Designing an antibody Fv against a bacterial HicB-like antitoxin

This site on a HicB-like antitoxin domain poses a problem of mixed chemistry. Its helical face sets acidic side chains among small and nonpolar ones, with a strand and loops alongside, so a binder must cover the surface while accommodating its charges. All structures and binding changes here are computational predictions, none confirmed by measurement.

Target: MREVIIYHGEDSYWIAECPSLPGCISQGKTKEEAIQNAKEAISCYIHALEEDHLSVPSERFDAMVVAV

Starting Fv: VH: QVQLQQPGAELVKPGASVKLSCKASGYTFTSHEMHWVKQRPGRGLEWIGRIYAELDTTAYNEKFKSKATLQVDKPSSTAYMQLSSLTSEDSAVYYCARLPFGPVERRDYWGQGTTLTVSS VL: QAVVTQESALTTSPGETVTLTCRSSTGAITTGDFANWVQEKPDHLFTGLIGGTSNRVPGVPARFSGSLIGDKAALTITGGQTEDEAIYFCALDPFMQLVFGGGTKLTVL

Numbering is sequential along each chain. Binder residues are marked heavy or light, and all others are the target's. Each design is built on, and compared with, the best so far, called the reference.

1. Heavy R98F replaces an arginine salt-bridged to Glu51. Relative to the reference, the predicted interaction is neither stronger nor weaker. The phenylalanine finds no lasting contact, suggesting that this bridge is dispensable. The starting design remains the reference.

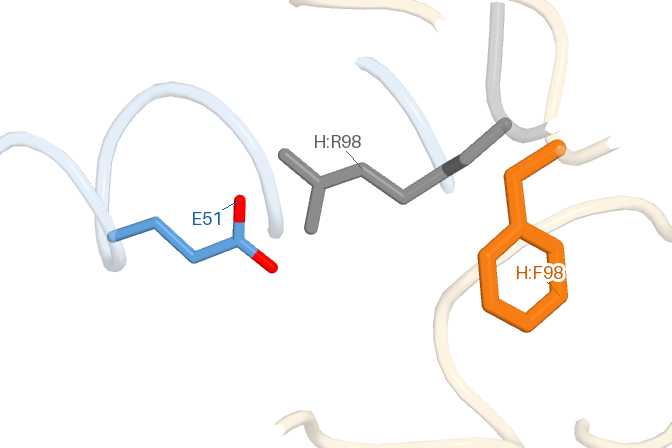
Heavy R98F beside Glu51, with the old side chain gray, the new one orange and target residues blue. The close-ups each come from a single predicted structure, whose polar contacts are dashed; only those that persist from model to model count as bonds in the text.

2. Heavy V104T, heavy E105M and light D33Q come together; only the valine contacts the target, at Tyr45, Ala48 and Leu49. The predicted effect on binding is neutral. The threonine keeps Tyr45 and Ala48 but loses Leu49, while the other new residues stay clear. None is carried forward.

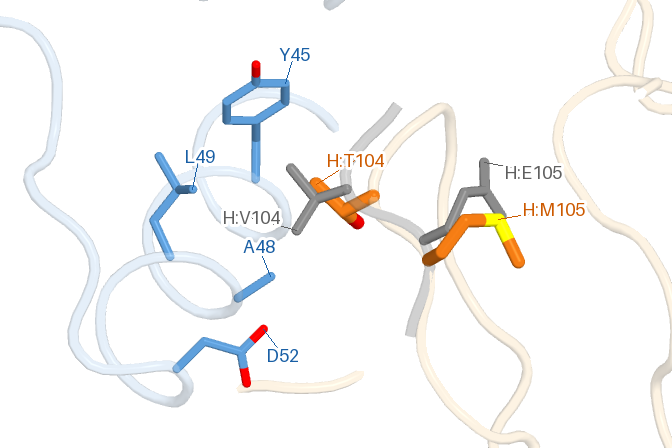
Heavy V104T and E105M with Tyr45, Ala48, Leu49 and Asp52.

3. Heavy E105D shortens an acidic side chain that has no steady contact. It raises predicted affinity and becomes the reference. The aspartate lies against Ala48, which may help, although its closeness to negatively charged Glu51 leaves the explanation incomplete.

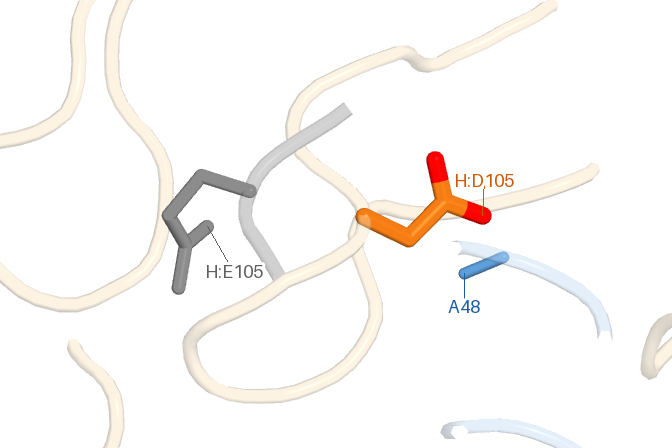
Heavy E105D beside Ala48.

4. Heavy S31Y replaces a serine resting on His47. This design is expected to bind more tightly and becomes the reference. The tyrosine covers His47 and Glu51, and heavy His32 gains a hydrogen bond to Glu51, though the heavy Arg98 bridge lapses. A larger side chain probably covers this end of the helix better.

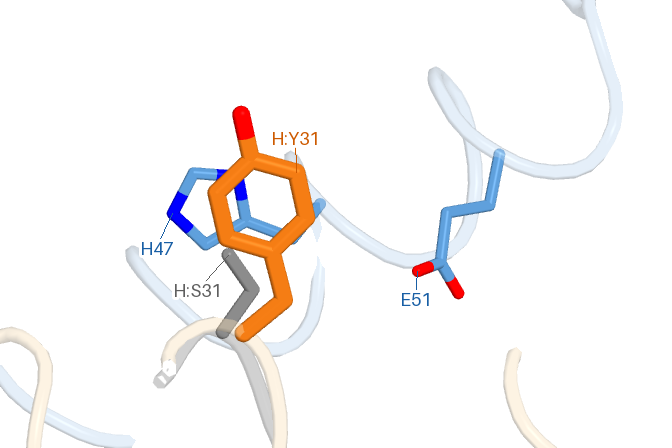
Heavy S31Y with His47 and Glu51.

5. Heavy L55D replaces a leucine lying against Lys39 and Glu40. The result is predicted to be a far poorer binder and is dropped. The aspartate holds no contact, and heavy Thr57 loses its hydrogen bond to Glu40. Leucine can cover the hydrocarbon stems of these charged residues, whereas a carboxylate is probably repelled by Glu40.

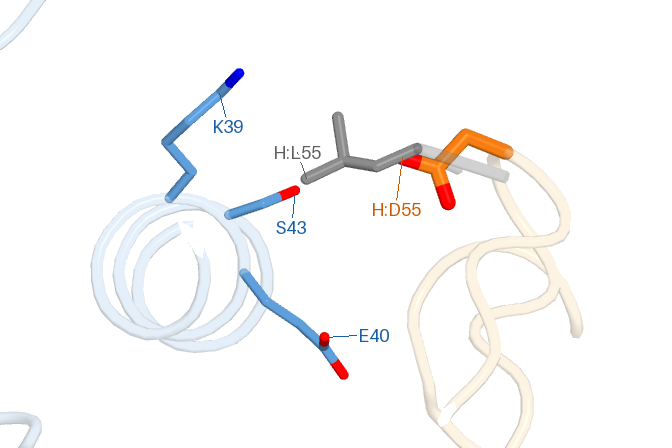
Heavy L55D with Lys39, Glu40 and Ser43.

6. Heavy E33Q replaces a glutamate pressed against the like charge of Glu40. Predicted affinity goes up, making this the reference. The glutamine hydrogen-bonds to Glu40, so an amide of similar size probably turns repulsion into attraction.

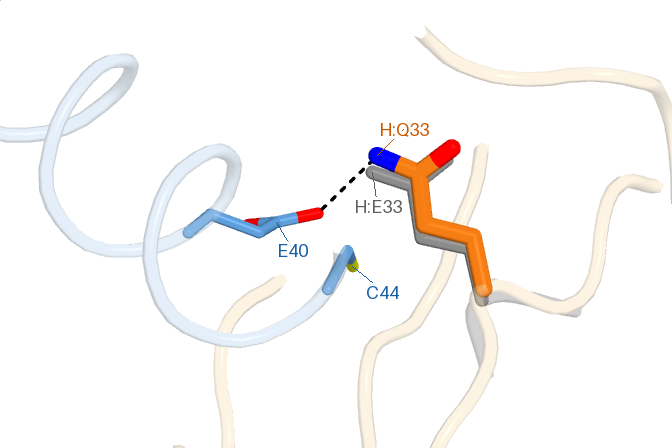
Heavy E33Q with Glu40 and Cys44.

7. Heavy Y31H joins light P94S and F95L. The tyrosine covers His47 and Glu51, the proline's backbone bonds to Gln27, and the phenylalanine lies across Tyr13, Gln27, Gly28 and Lys29, its backbone bonding to Asn37. Together the substitutions weaken the predicted interaction and are dropped. The histidine bonds to His47 but leaves Glu51, the serine makes no contact, and the leucine keeps only Tyr13. This design cannot separate their effects.

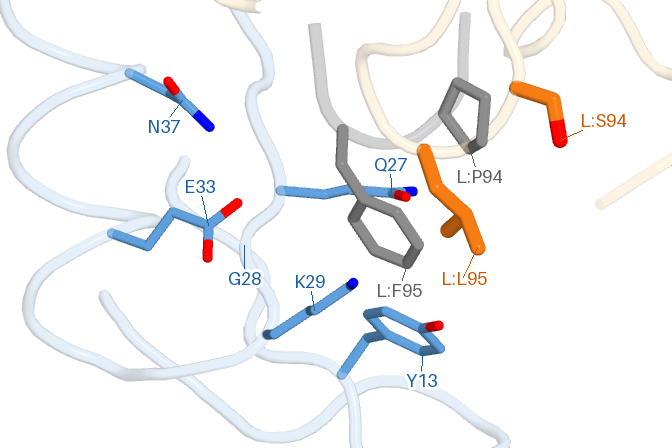
Light F95L and P94S with Tyr13, Gln27, Gly28, Lys29, Glu33 and Asn37.

8. Light F34V replaces a ring that only grazes Ile25. Its predicted effect is neutral, and the reference stands. The valine is out of contact, suggesting that the ring contributes little.

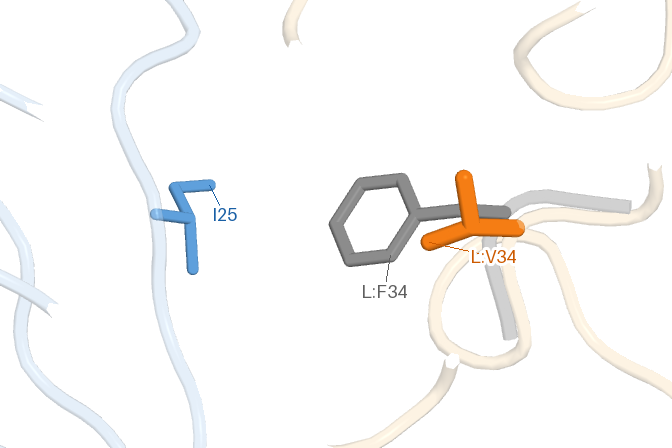
Light F34V beside Ile25.

9. Light F95Y adds a hydroxyl to the ring spanning Tyr13 and Gln27 through Lys29. It lowers predicted affinity and is discarded. The tyrosine merely brushes Asn37, and the backbones of light Gly32 and Pro94 lose their hydrogen bonds to Gln27. The longer, more polar side chain may not fit in the same place.

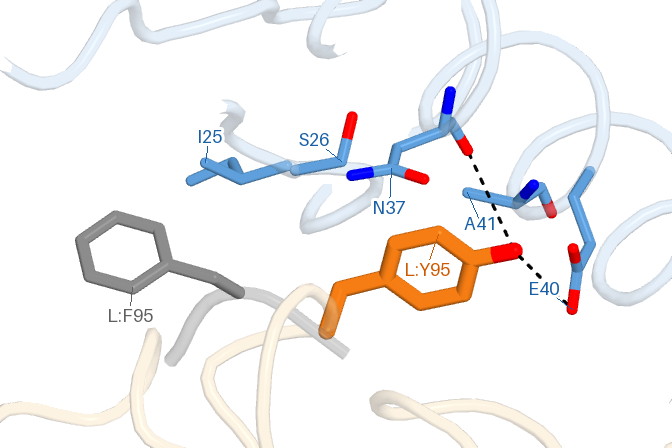
Light F95Y with Ile25, Ser26, Asn37, Glu40 and Ala41, the old binder overlaid on the new pose.

10. Light F95L, now alone, replaces the same ring. This design is expected to bind about as tightly as the reference, which stays. Leucine reproduces the packing and the backbone bond to Asn37, so aromaticity seems unnecessary. The loss in design 7 therefore probably involves its other substitutions.

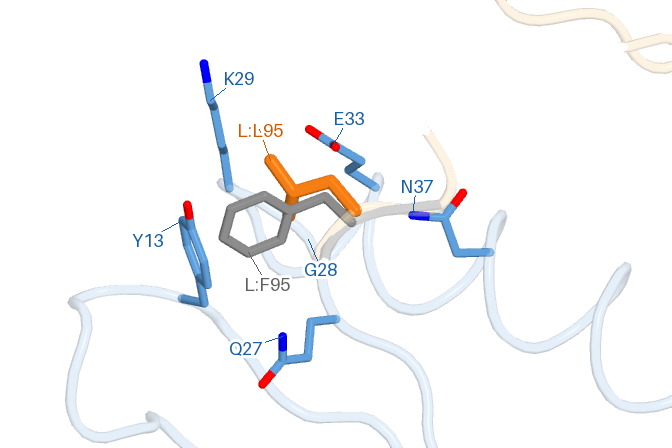
Light F95L with Tyr13, Gln27, Gly28, Lys29, Glu33 and Asn37.

11. Heavy T57D replaces a threonine hydrogen-bonded to Glu40. It makes a poorer predicted binder and is dropped. The aspartate puts a negative charge beside Glu40, probably reversing the kind of benefit seen in design 6.

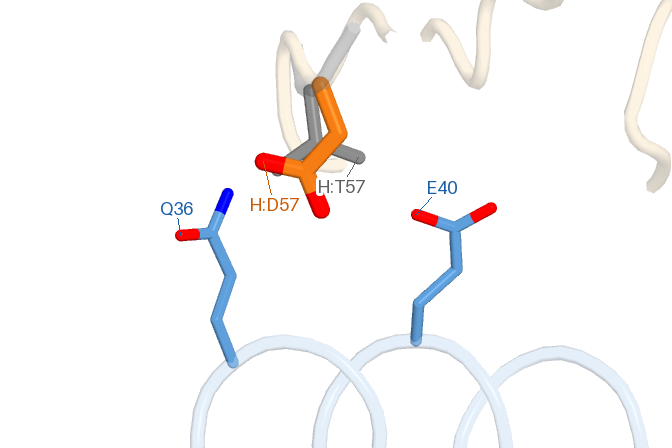
Heavy T57D with Gln36 and Glu40.

12. Heavy D108S and light T31E alter residues with no steady contact, while light F95G removes the ring spanning Tyr13 and Gln27 through Lys29. Predicted affinity rises, and all three enter the reference. The glycine keeps only the backbone bond to Asn37, and the serine and glutamate remain out of contact. Heavy Gln33 now reaches Cys44, heavy His32 moves from Glu51 to His47, and heavy Glu54 bonds to Ser43. The interface may settle differently, but no single substitution can be credited.

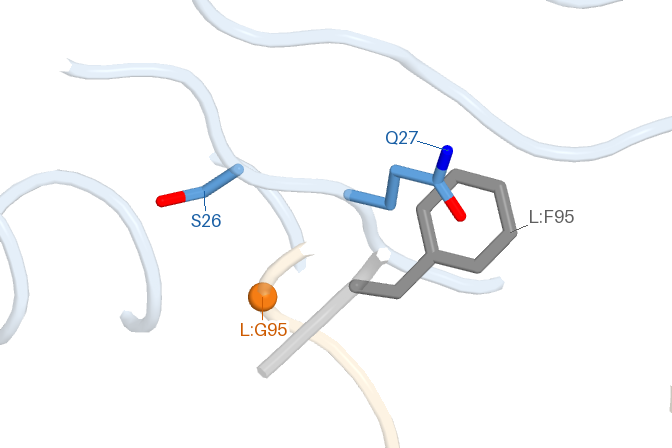
Light F95G with Ser26 and Gln27, the old binder overlaid on the new pose.

13. Heavy Y31R replaces the tyrosine, which now rests only on His47. The predicted interaction is about as strong, and tyrosine stays. Arginine also lies against His47, suggesting that reach matters more here than a ring.

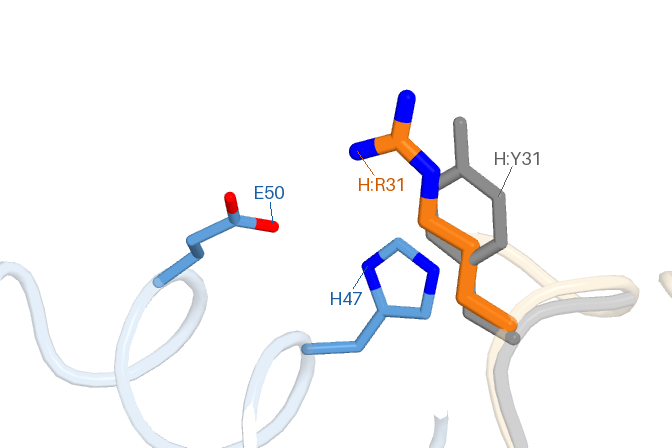
Heavy Y31R with His47 and Glu50.

14. Heavy D105E joins light F34Y and G95F. The aspartate touches Ala48, the phenylalanine skims Gly23 and Ile25, and the glycine's backbone bonds to Asn37. The predicted effect is a reduction in binding, so the reference stands. The glutamate keeps the aspartate's contacts, the tyrosine bonds to the Gly23 backbone, and the restored ring meets Gln27 without the Asn37 bond. That lost bond may matter, but the cause is not isolated.

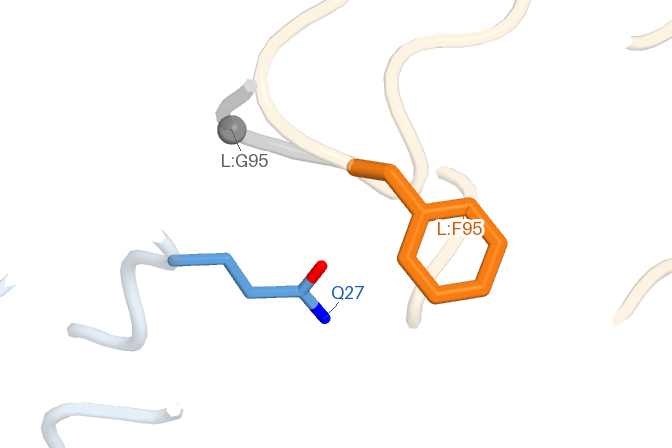
Light G95F beside Gln27, the old binder overlaid on the new pose.

15. Heavy E54G removes a side chain hydrogen-bonded to Ser43 and His47. Predicted affinity stays at baseline, and the glutamate is kept. Glycine makes no contact and heavy Leu55 loses its packing, but heavy Tyr31 and His32 engage Glu51, perhaps compensating. This also suggests that design 5 suffers from more than lost packing.

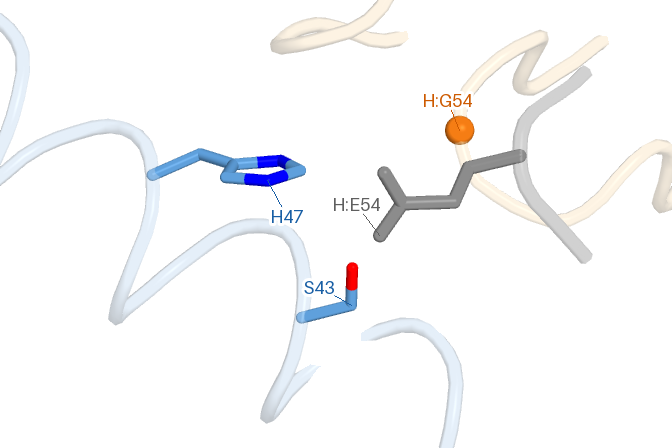
Heavy E54G with Ser43 and His47.

16. Heavy Q33N shortens the amide that bonds to Glu40 and touches Cys44. This design is expected to bind less tightly and is dropped. Asparagine keeps the Glu40 bond but misses Cys44, and light Gly95 loses its bond to Asn37. The shorter side chain may satisfy Glu40 only at a cost to the surrounding fit.

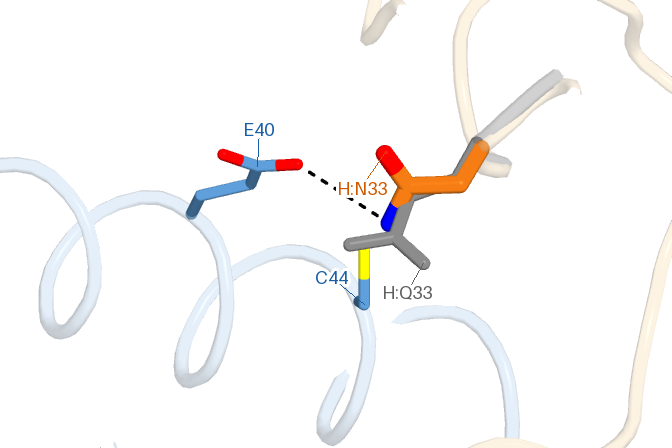
Heavy Q33N with Glu40 and Cys44.

Design 12 is the best overall and is predicted to bind far better than the start. It carries heavy S31Y, E33Q, E105D and D108S, with light T31E and F95G.

Final Fv: VH: QVQLQQPGAELVKPGASVKLSCKASGYTFTYHQMHWVKQRPGRGLEWIGRIYAELDTTAYNEKFKSKATLQVDKPSSTAYMQLSSLTSEDSAVYYCARLPFGPVDRRSYWGQGTTLTVSS VL: QAVVTQESALTTSPGETVTLTCRSSTGAITEGDFANWVQEKPDHLFTGLIGGTSNRVPGVPARFSGSLIGDKAALTITGGQTEDEAIYFCALDPGMQLVFGGGTKLTVL

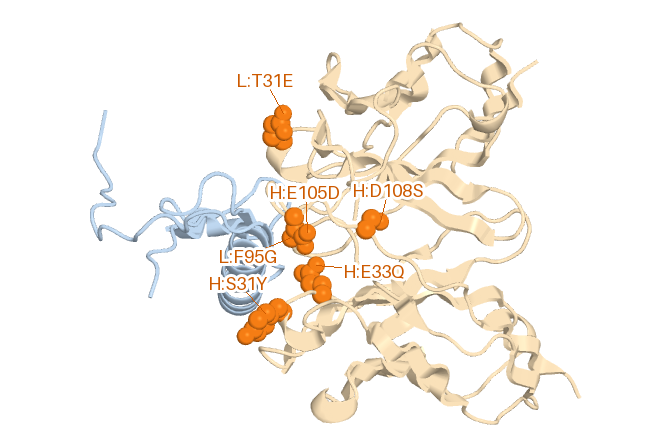
The final complex, with the target pale blue, the binder pale orange and side chains that differ from the start as orange spheres.

The predictions favor surrounding Glu40 with hydrogen-bond donors and nonpolar cover: glutamine at heavy 33, threonine at heavy 57 and leucine at heavy 55, alongside the salt bridge from heavy Arg50. Near His47 they favor a large side chain at heavy 31, either tyrosine or arginine, and near Ala48 an aspartate at heavy 105. Heavy Tyr52, Phe101, Pro103 and Val104 supply modelled packing along the helix, though none is varied alone. Light 95 offers a backbone bond to Asn37 and needs no ring: leucine serves, and glycine appears in the best combination. The side chains of heavy Arg98, heavy Glu54 and light Phe34 each seem dispensable. The predictions disfavor asparagine at heavy 33, tyrosine at light 95 and, most consistently, acidic side chains facing Glu40.